Nanobody substitutions at the surface of a Nudix hydrolase domain

A tryptophan on a beta strand, with leucines for company and charged residues nearby, marked the site we are going to look at. It belonged to our target, a Nudix hydrolase domain-containing protein from Actinomycetota, and the binder facing it was a nanobody of 117 residues. Every structure and every effect on binding that I describe was inferred by computation, not observed in an experiment.

Here is the target: MDPEAPEPVRCVGGIVHDADGRLLLVLRANDPGRGQWSLPGGKVEPGETDAEAVSREMSEETGLLVRPGALAGTVVRGPFEIHDYFCTIADGDPRPGDDALAVRWVDAREYASLEQSGALVADLTTALRDWNALPRRL

And here is the starting nanobody: QLQLVESGGGLVQAGGSMRLSCAASGSISNSLDGWHRQAPGKQRELVAAIRNGKIVADDSVKGRFTISRDNTKNTVYLQMNSLKVEDTAVYYCARLPLDTRPLRYYWGQGTQVTVSS

Here is the predicted structure of the unmutated complex.
Amino acid sequence: MDPEAPEPVRCVGGIVHDADGRLLLVLRANDPGRGQWSLPGGKVEPGETDAEAVSREMSEETGLLVRPGALAGTVVRGPFEIHDYFCTIADGDPRPGDDALAVRWVDAREYASLEQSGALVADLTTALRDWNALPRRL
Amino acid sequence: QLQLVESGGGLVQAGGSMRLSCAASGSISNSLDGWHRQAPGKQRELVAAIRNGKIVADDSVKGRFTISRDNTKNTVYLQMNSLKVEDTAVYYCARLPLDTRPLRYYWGQGTQVTVSS
Repeated sequence: MDPEAPEPVRCVGGIVHDADGRLLLVLRANDPGRGQWSLPGGKVEPGETDAEAVSREMSEETGLLVRPGALAGTVVRGPFEIHDYFCTIADGDPRPGDDALAVRWVDAREYASLEQSGALVADLTTALRDWNALPRRL
Repeated sequence: QLQLVESGGGLVQAGGSMRLSCAASGSISNSLDGWHRQAPGKQRELVAAIRNGKIVADDSVKGRFTISRDNTKNTVYLQMNSLKVEDTAVYYCARLPLDTRPLRYYWGQGTQVTVSS
């Protein structure tokens, strides 16, 4: 362990599927992942639990009230350590918040098209596959 | 099939200005429109994007580059001012229609911008 390395920045993300198996993705307005599609999420604020941060970020970025569930897994991207949680929708329909350029339910065909365009954040597909969280076929 | 026509690139001296244009062959009214660039040996990166007046830009170009859209011409512009040698890259227009499925980016062929000192 390098004792002078900066502490990682703790982040969370939310994994939400609709009834048709589409995955909720956001087009990021800010780093990390600016201009790319990723799971909704962001930094954990001082004093927050991961569940509180997921709920806040989902509301801020997508307008959804969600119930955070089980941890799907953790991804490291540069200085960021991202803990992604399965979520269910308690209320609302998604709309882009101030920090997102777009919010969309993405089916499997669309997901593949975004991936082929290089438009997804790094390692997203590998993580979603490992977690069995990819959008379902239509 | 949406076709994109990019223009405006070329050679420019450091400190100079250049405007890139990206016209679409068909009408799109609700889209994410942007410019990306790829310098030799680097990954392609977002320069700036616009949707419904909301703009994002890479930190390295804020205050120097301005993205805009002319809906009557179905054209997206990148005005580049105070150009630096590190802005040298191939610039690609990318347009994402949001009203239709499937969700799919359309890319231009790229235009070279070379900034000399």

In the starting model, the binder's CDR3 loop set Leu96, Leu103 and Tyr105 around that tryptophan, Trp37, and reached the target helix bearing Glu110 and Leu114. CDR1 and CDR2 gathered around the target's Leu101. Each step was made on the best design so far, which I will call the parent.

The first step put Asn30→Trp/Asp58→Gln in the binder, and the prediction was a design on par with the parent. Asn30 in CDR1 had only grazed the target's Arg104, as Asp58 in CDR2 had grazed its Arg34, and neither replacement found a lasting contact. Both positions seemed too peripheral to matter much, and the starting design remained the parent.

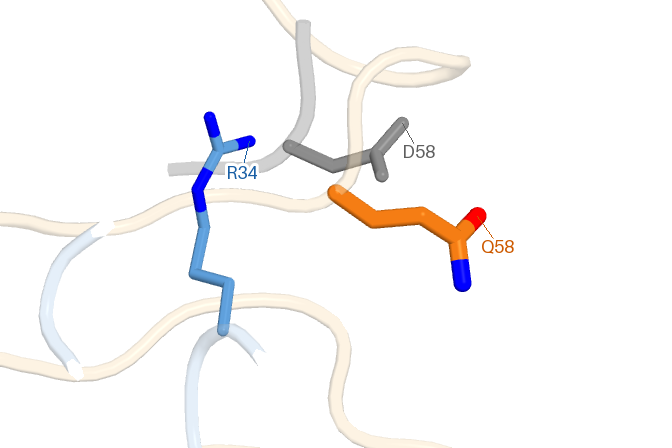
Asp58→Gln beside the target's Arg34, with the old side chain in gray, the new one in orange and the target in blue. Each close-up shows one of several predicted models, with close polar atoms joined by dashes; the discussion ignores those that don't recur across predictions.

When the binder took on Leu103→Arg, its predicted engagement with the target was severely impaired. This CDR3 leucine had rested against the target's Trp37, Arg104, Glu110 and Leu114, with a backbone hydrogen bond to Glu110. With arginine there, the nanobody could not be placed reliably. Presumably a largely greasy niche that already held an arginine was a poor home for another positive charge. The substitution was dropped.

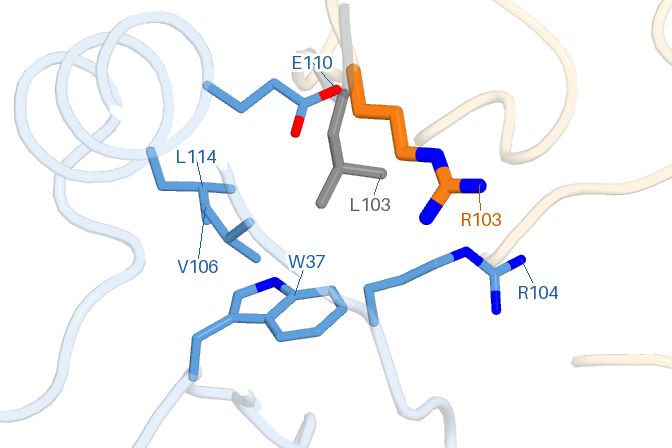
Leu103→Arg, laid onto the parent's pose, among the target's Trp37, Arg104, Val106, Glu110 and Leu114.

For the Leu98→Gln variant, computed affinity seemed about the same as the parent's. Leu98, also in CDR3, had leaned on the target's Arg104 and hydrogen-bonded to it through the backbone. Glutamine only brushed that arginine and its surroundings, but the binder's Pro97 picked up a backbone hydrogen bond to it, which may have compensated. The parent stayed.

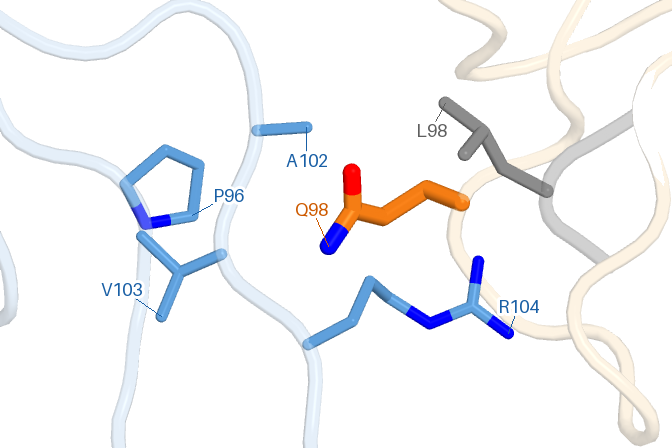
Leu98→Gln with the target's Pro96, Ala102, Val103 and Arg104.

With Leu103→Phe, the modelled strength of binding persisted. The ring met the same target residues as the leucine had, Trp37, Arg104, Glu110 and Leu114, while the backbone hydrogen bond moved from Glu110 to Ser113. The niche apparently had room for a larger hydrophobic side chain without rewarding it, and leucine was retained.

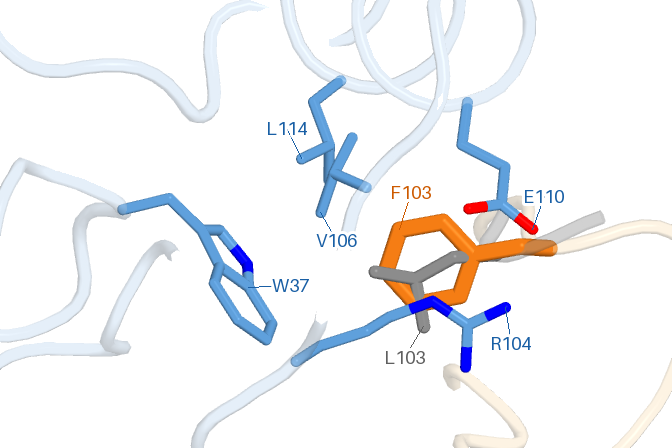
Leu103→Phe among the target's Trp37, Arg104, Val106, Glu110 and Leu114.

Next came Leu32→Phe in CDR1: by prediction, a far better binder than the parent. Leucine had lain against the target's Leu27 and Leu101, and phenylalanine kept those very partners. Elsewhere, the binder's Pro102 gained contact with the target's Glu110, while CDR2 gave up hydrogen bonds from Lys54 to the target backbone and a contact with the target's Ala29. Those shifts alone did not explain so large a gain. My reading is that the broad ring covered the target's leucines more fully. This variant became the parent.

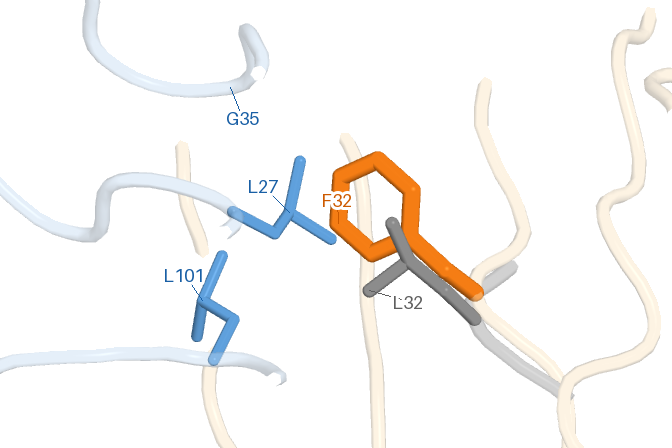
Leu32→Phe with the target's Leu27, Gly35 and Leu101.

Once that binder took on Asp33→Val/Arg101→Pro, its engagement was predicted to be impaired. Position 33 in CDR1 had no stable contact with the target before or after. Arg101 in CDR3, although close to the like charge of the target's Arg22, had made a salt bridge to its Glu110 and a hydrogen bond to the backbone of its Trp105. Proline offered neither, and it also restricts the shape of a loop. That made it the likelier culprit, but the substitutions were not tried apart, and neither was kept.

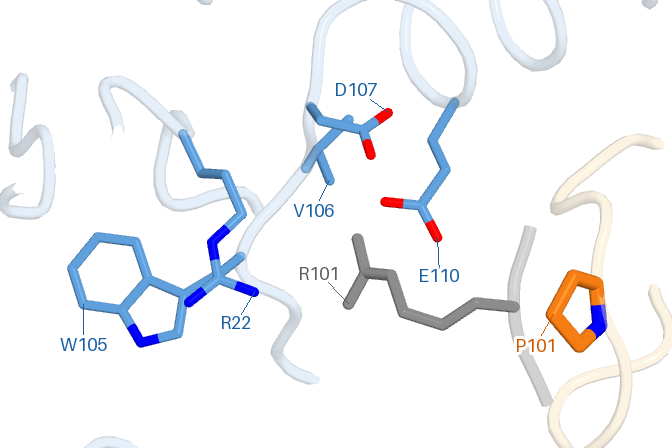
Arg101→Pro with the target's Arg22, Trp105, Val106, Asp107 and Glu110.

The Tyr105→Asp variant's computed affinity appeared far lower than the parent's. The CDR3 tyrosine had spread its ring across the target's Leu114, Ser117 and Ala119, whereas the aspartate variant yielded no trustworthy model of the complex. A short carboxylate probably could not cover that surface, and would be costly to pull out of water. Tyrosine stayed.

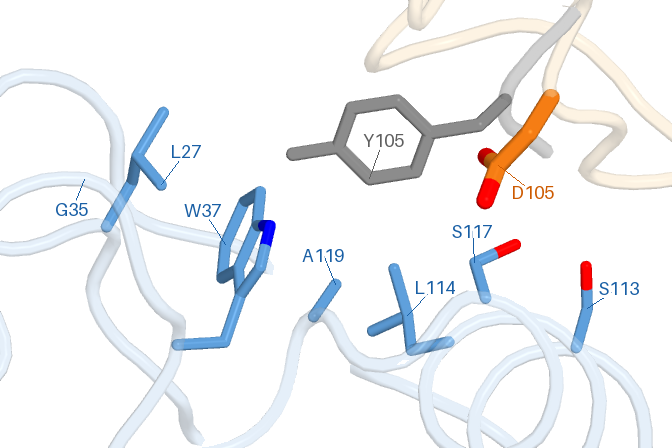
Tyr105→Asp, laid onto the parent's pose, with target residues including Trp37, Leu114, Ser117 and Ala119.

For Leu96→Asn, the predicted strength of binding shrank sharply. Leu96 in CDR3 had sat directly against the target's Trp37, and with asparagine the binder found no convincing position. These side chains are similar in size, so I would suspect polarity: an amide gives up good hydrogen bonds with water to lie against an aromatic ring. The parent was unchanged.

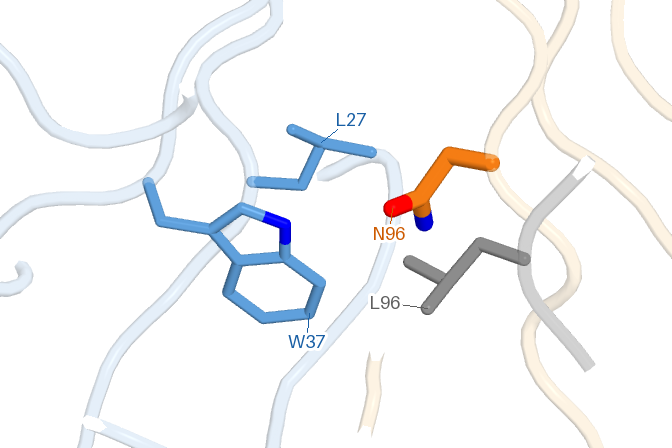
Leu96→Asn beside the target's Leu27 and Trp37.

Leu103→Phe then came up again, now in the binder carrying Phe32, and was predicted to be on par with the parent. The ring kept the leucine's packing against the target's Trp37, Arg104 and Glu110 and added Leu114, but the backbone hydrogen bond to Glu110 went. Nearby, the binder's Tyr105 gained a hydrogen bond to the target and its Arg101 lost one. The trades seemed to cancel, and leucine stayed in place.

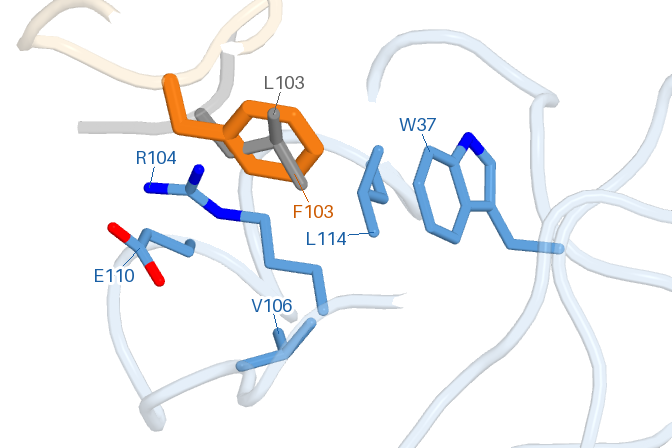
Leu103→Phe with the target's Trp37, Arg104, Val106, Glu110 and Leu114.

When the binder took on Leu98→Asp, its modelled engagement was badly impaired. In this parent, Leu98 touched the target's Trp37 and Ala102 as well as its Arg104. You might have expected aspartate to pair with that arginine, yet no dependable arrangement emerged. Since neutral glutamine had been tolerated, albeit in the earlier parent, the trouble was plausibly a charge on a short side chain pressed against nonpolar surface. This variant was set aside.

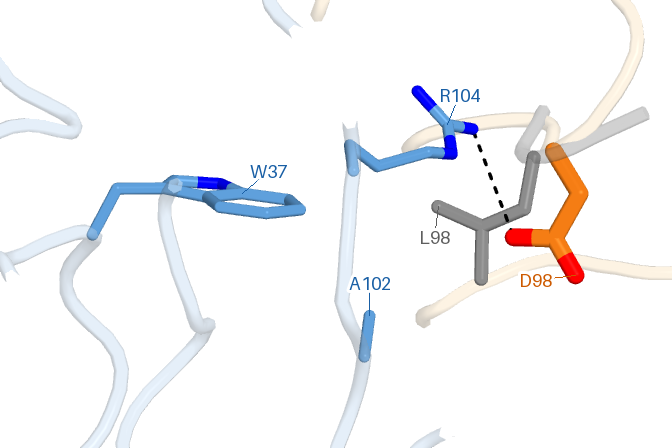
Leu98→Asp with the target's Trp37, Ala102 and Arg104.

For Leu98→Tyr/Tyr105→Phe, the expected affinity was far lower than the parent's. The old side chains had covered the target's Trp37, Ala102 and Arg104 from position 98, and its Leu114, Ser117 and Ala119 from position 105. The new complex was too uncertain to read. Tyrosine may have been too bulky at 98, or the hydroxyl at 105, which in some models could hydrogen-bond to Trp37, may have been missed. This step could not separate those possibilities, and neither substitution went forward.

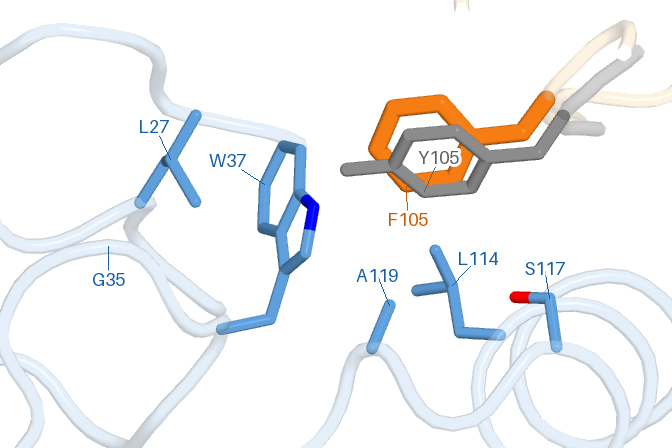
Tyr105→Phe with target residues including Trp37, Leu114, Ser117 and Ala119.

With Leu103→Asn/Tyr105→His, the computed strength of binding fell steeply. Together, the original residues had covered the target from Trp37 across to Glu110, Leu114 and Ser117. Their more polar replacements left the nanobody without a well-defined placement. Lost hydrophobic cover would fit the earlier results at both positions, though I cannot divide the blame. The parent stood.

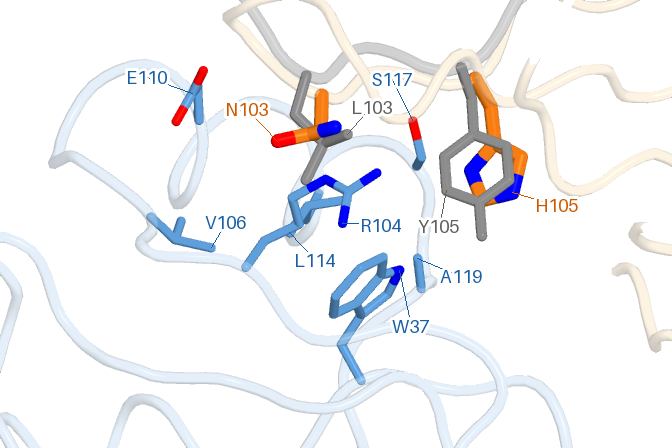
Leu103→Asn/Tyr105→His, laid onto the parent's pose, with target residues including Trp37, Glu110, Leu114 and Ser117.

Then came Lys54→Arg in CDR2: in the prediction, about as good a binder as the parent. Arginine kept lysine's contact with the target's Leu101 and added hydrogen bonds to the target backbone at Asp98 and Ala100. The binder's Arg101 also gained a salt bridge to the target's Asp107. Polar contacts compete with water, which may be why they brought no clear benefit. Lysine was retained.

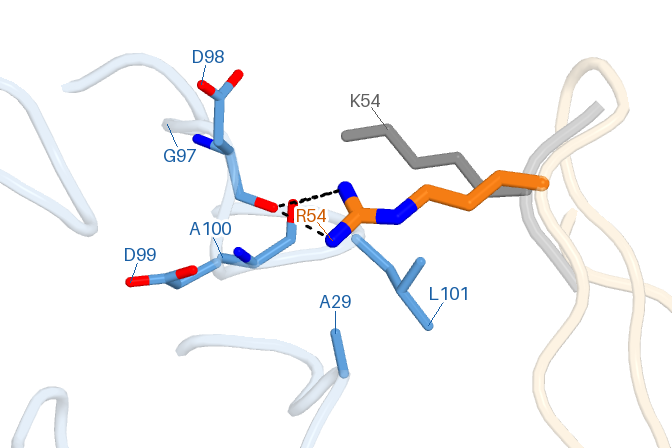
Lys54→Arg with the target's Ala29 and its stretch from Gly97 to Leu101.

When the binder took on Arg51→Leu/Arg104→Asp, its predicted engagement was greatly enhanced. Arg51 in CDR2 had hydrogen-bonded to the backbone of the target's Leu101, but had also held a positive charge near the target's Arg104. Leucine removed that charge and nestled against Leu101, and the binder's Phe32 gained contact with the target's Gly35. Meanwhile the binder's own Arg104, in CDR3, had only skimmed the target's Ser113, whereas aspartate hydrogen-bonded to it. Either substitution could have helped on this evidence, and both went into the new parent.

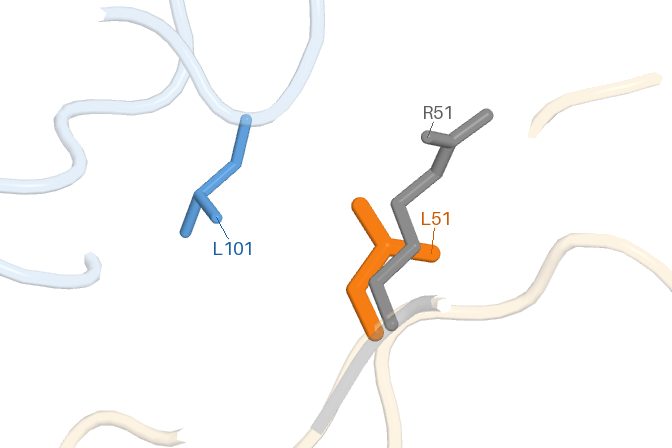
Arg51→Leu beside the target's Leu101.

With Asp104→Arg in the binder, the computed affinity appeared higher than that new parent's. The restored arginine traded the hydrogen bond to the target's Ser113 for a glancing touch, and the binder's Leu103 lost contact with the target's Leu114, so the contacts did not explain the gain. The comparison did isolate Arg51→Leu, however: the previous improvement belonged to the leucine, and the aspartate had been holding it back. This substitution was kept.

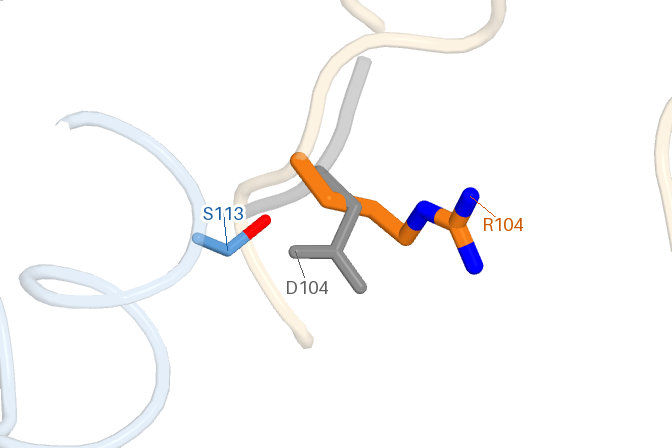
Asp104→Arg beside the target's Ser113.

That gave the best design of the series. It differed from the start only by Leu32→Phe/Arg51→Leu, was predicted to bind far better, and had a confidently modelled interface.

Here is its sequence: QLQLVESGGGLVQAGGSMRLSCAASGSISNSFDGWHRQAPGKQRELVAAILNGKIVADDSVKGRFTISRDNTKNTVYLQMNSLKVEDTAVYYCARLPLDTRPLRYYWGQGTQVTVSS

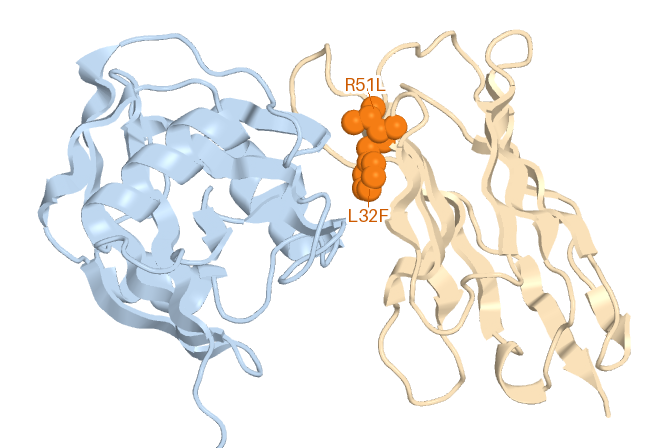
The whole final complex, with the target in pale blue, the binder in pale orange and the Leu32→Phe/Arg51→Leu side chains as orange spheres.

So what did this target want from a binder? Around its Leu27 and Leu101, the predictions favored hydrophobic cover, with phenylalanine at binder position 32 and leucine in place of arginine at 51. Around its Trp37 and the neighboring helix, they favored leucine at binder positions 96 and 98, leucine or phenylalanine at 103, and tyrosine at 105, although glutamine was tolerated at 98 in the starting design. At the rim, the best model paired the binder's Arg101 with the target's Asp107 and Glu110, and the binder's Asp59 and Asp99, which were never varied, with the target's Arg34 and Arg104.

The predictions argued against aspartate at binder positions 98, 104 and 105, arginine at 103 and asparagine at 96. Less certainly, since they came paired with other substitutions, they also counted against tyrosine at 98 and proline at 101. Extra hydrogen bonds at the edge earned no predicted advantage. What the models favored was well-fitted nonpolar side chains over the target's tryptophan and leucines, with the charges left around the border.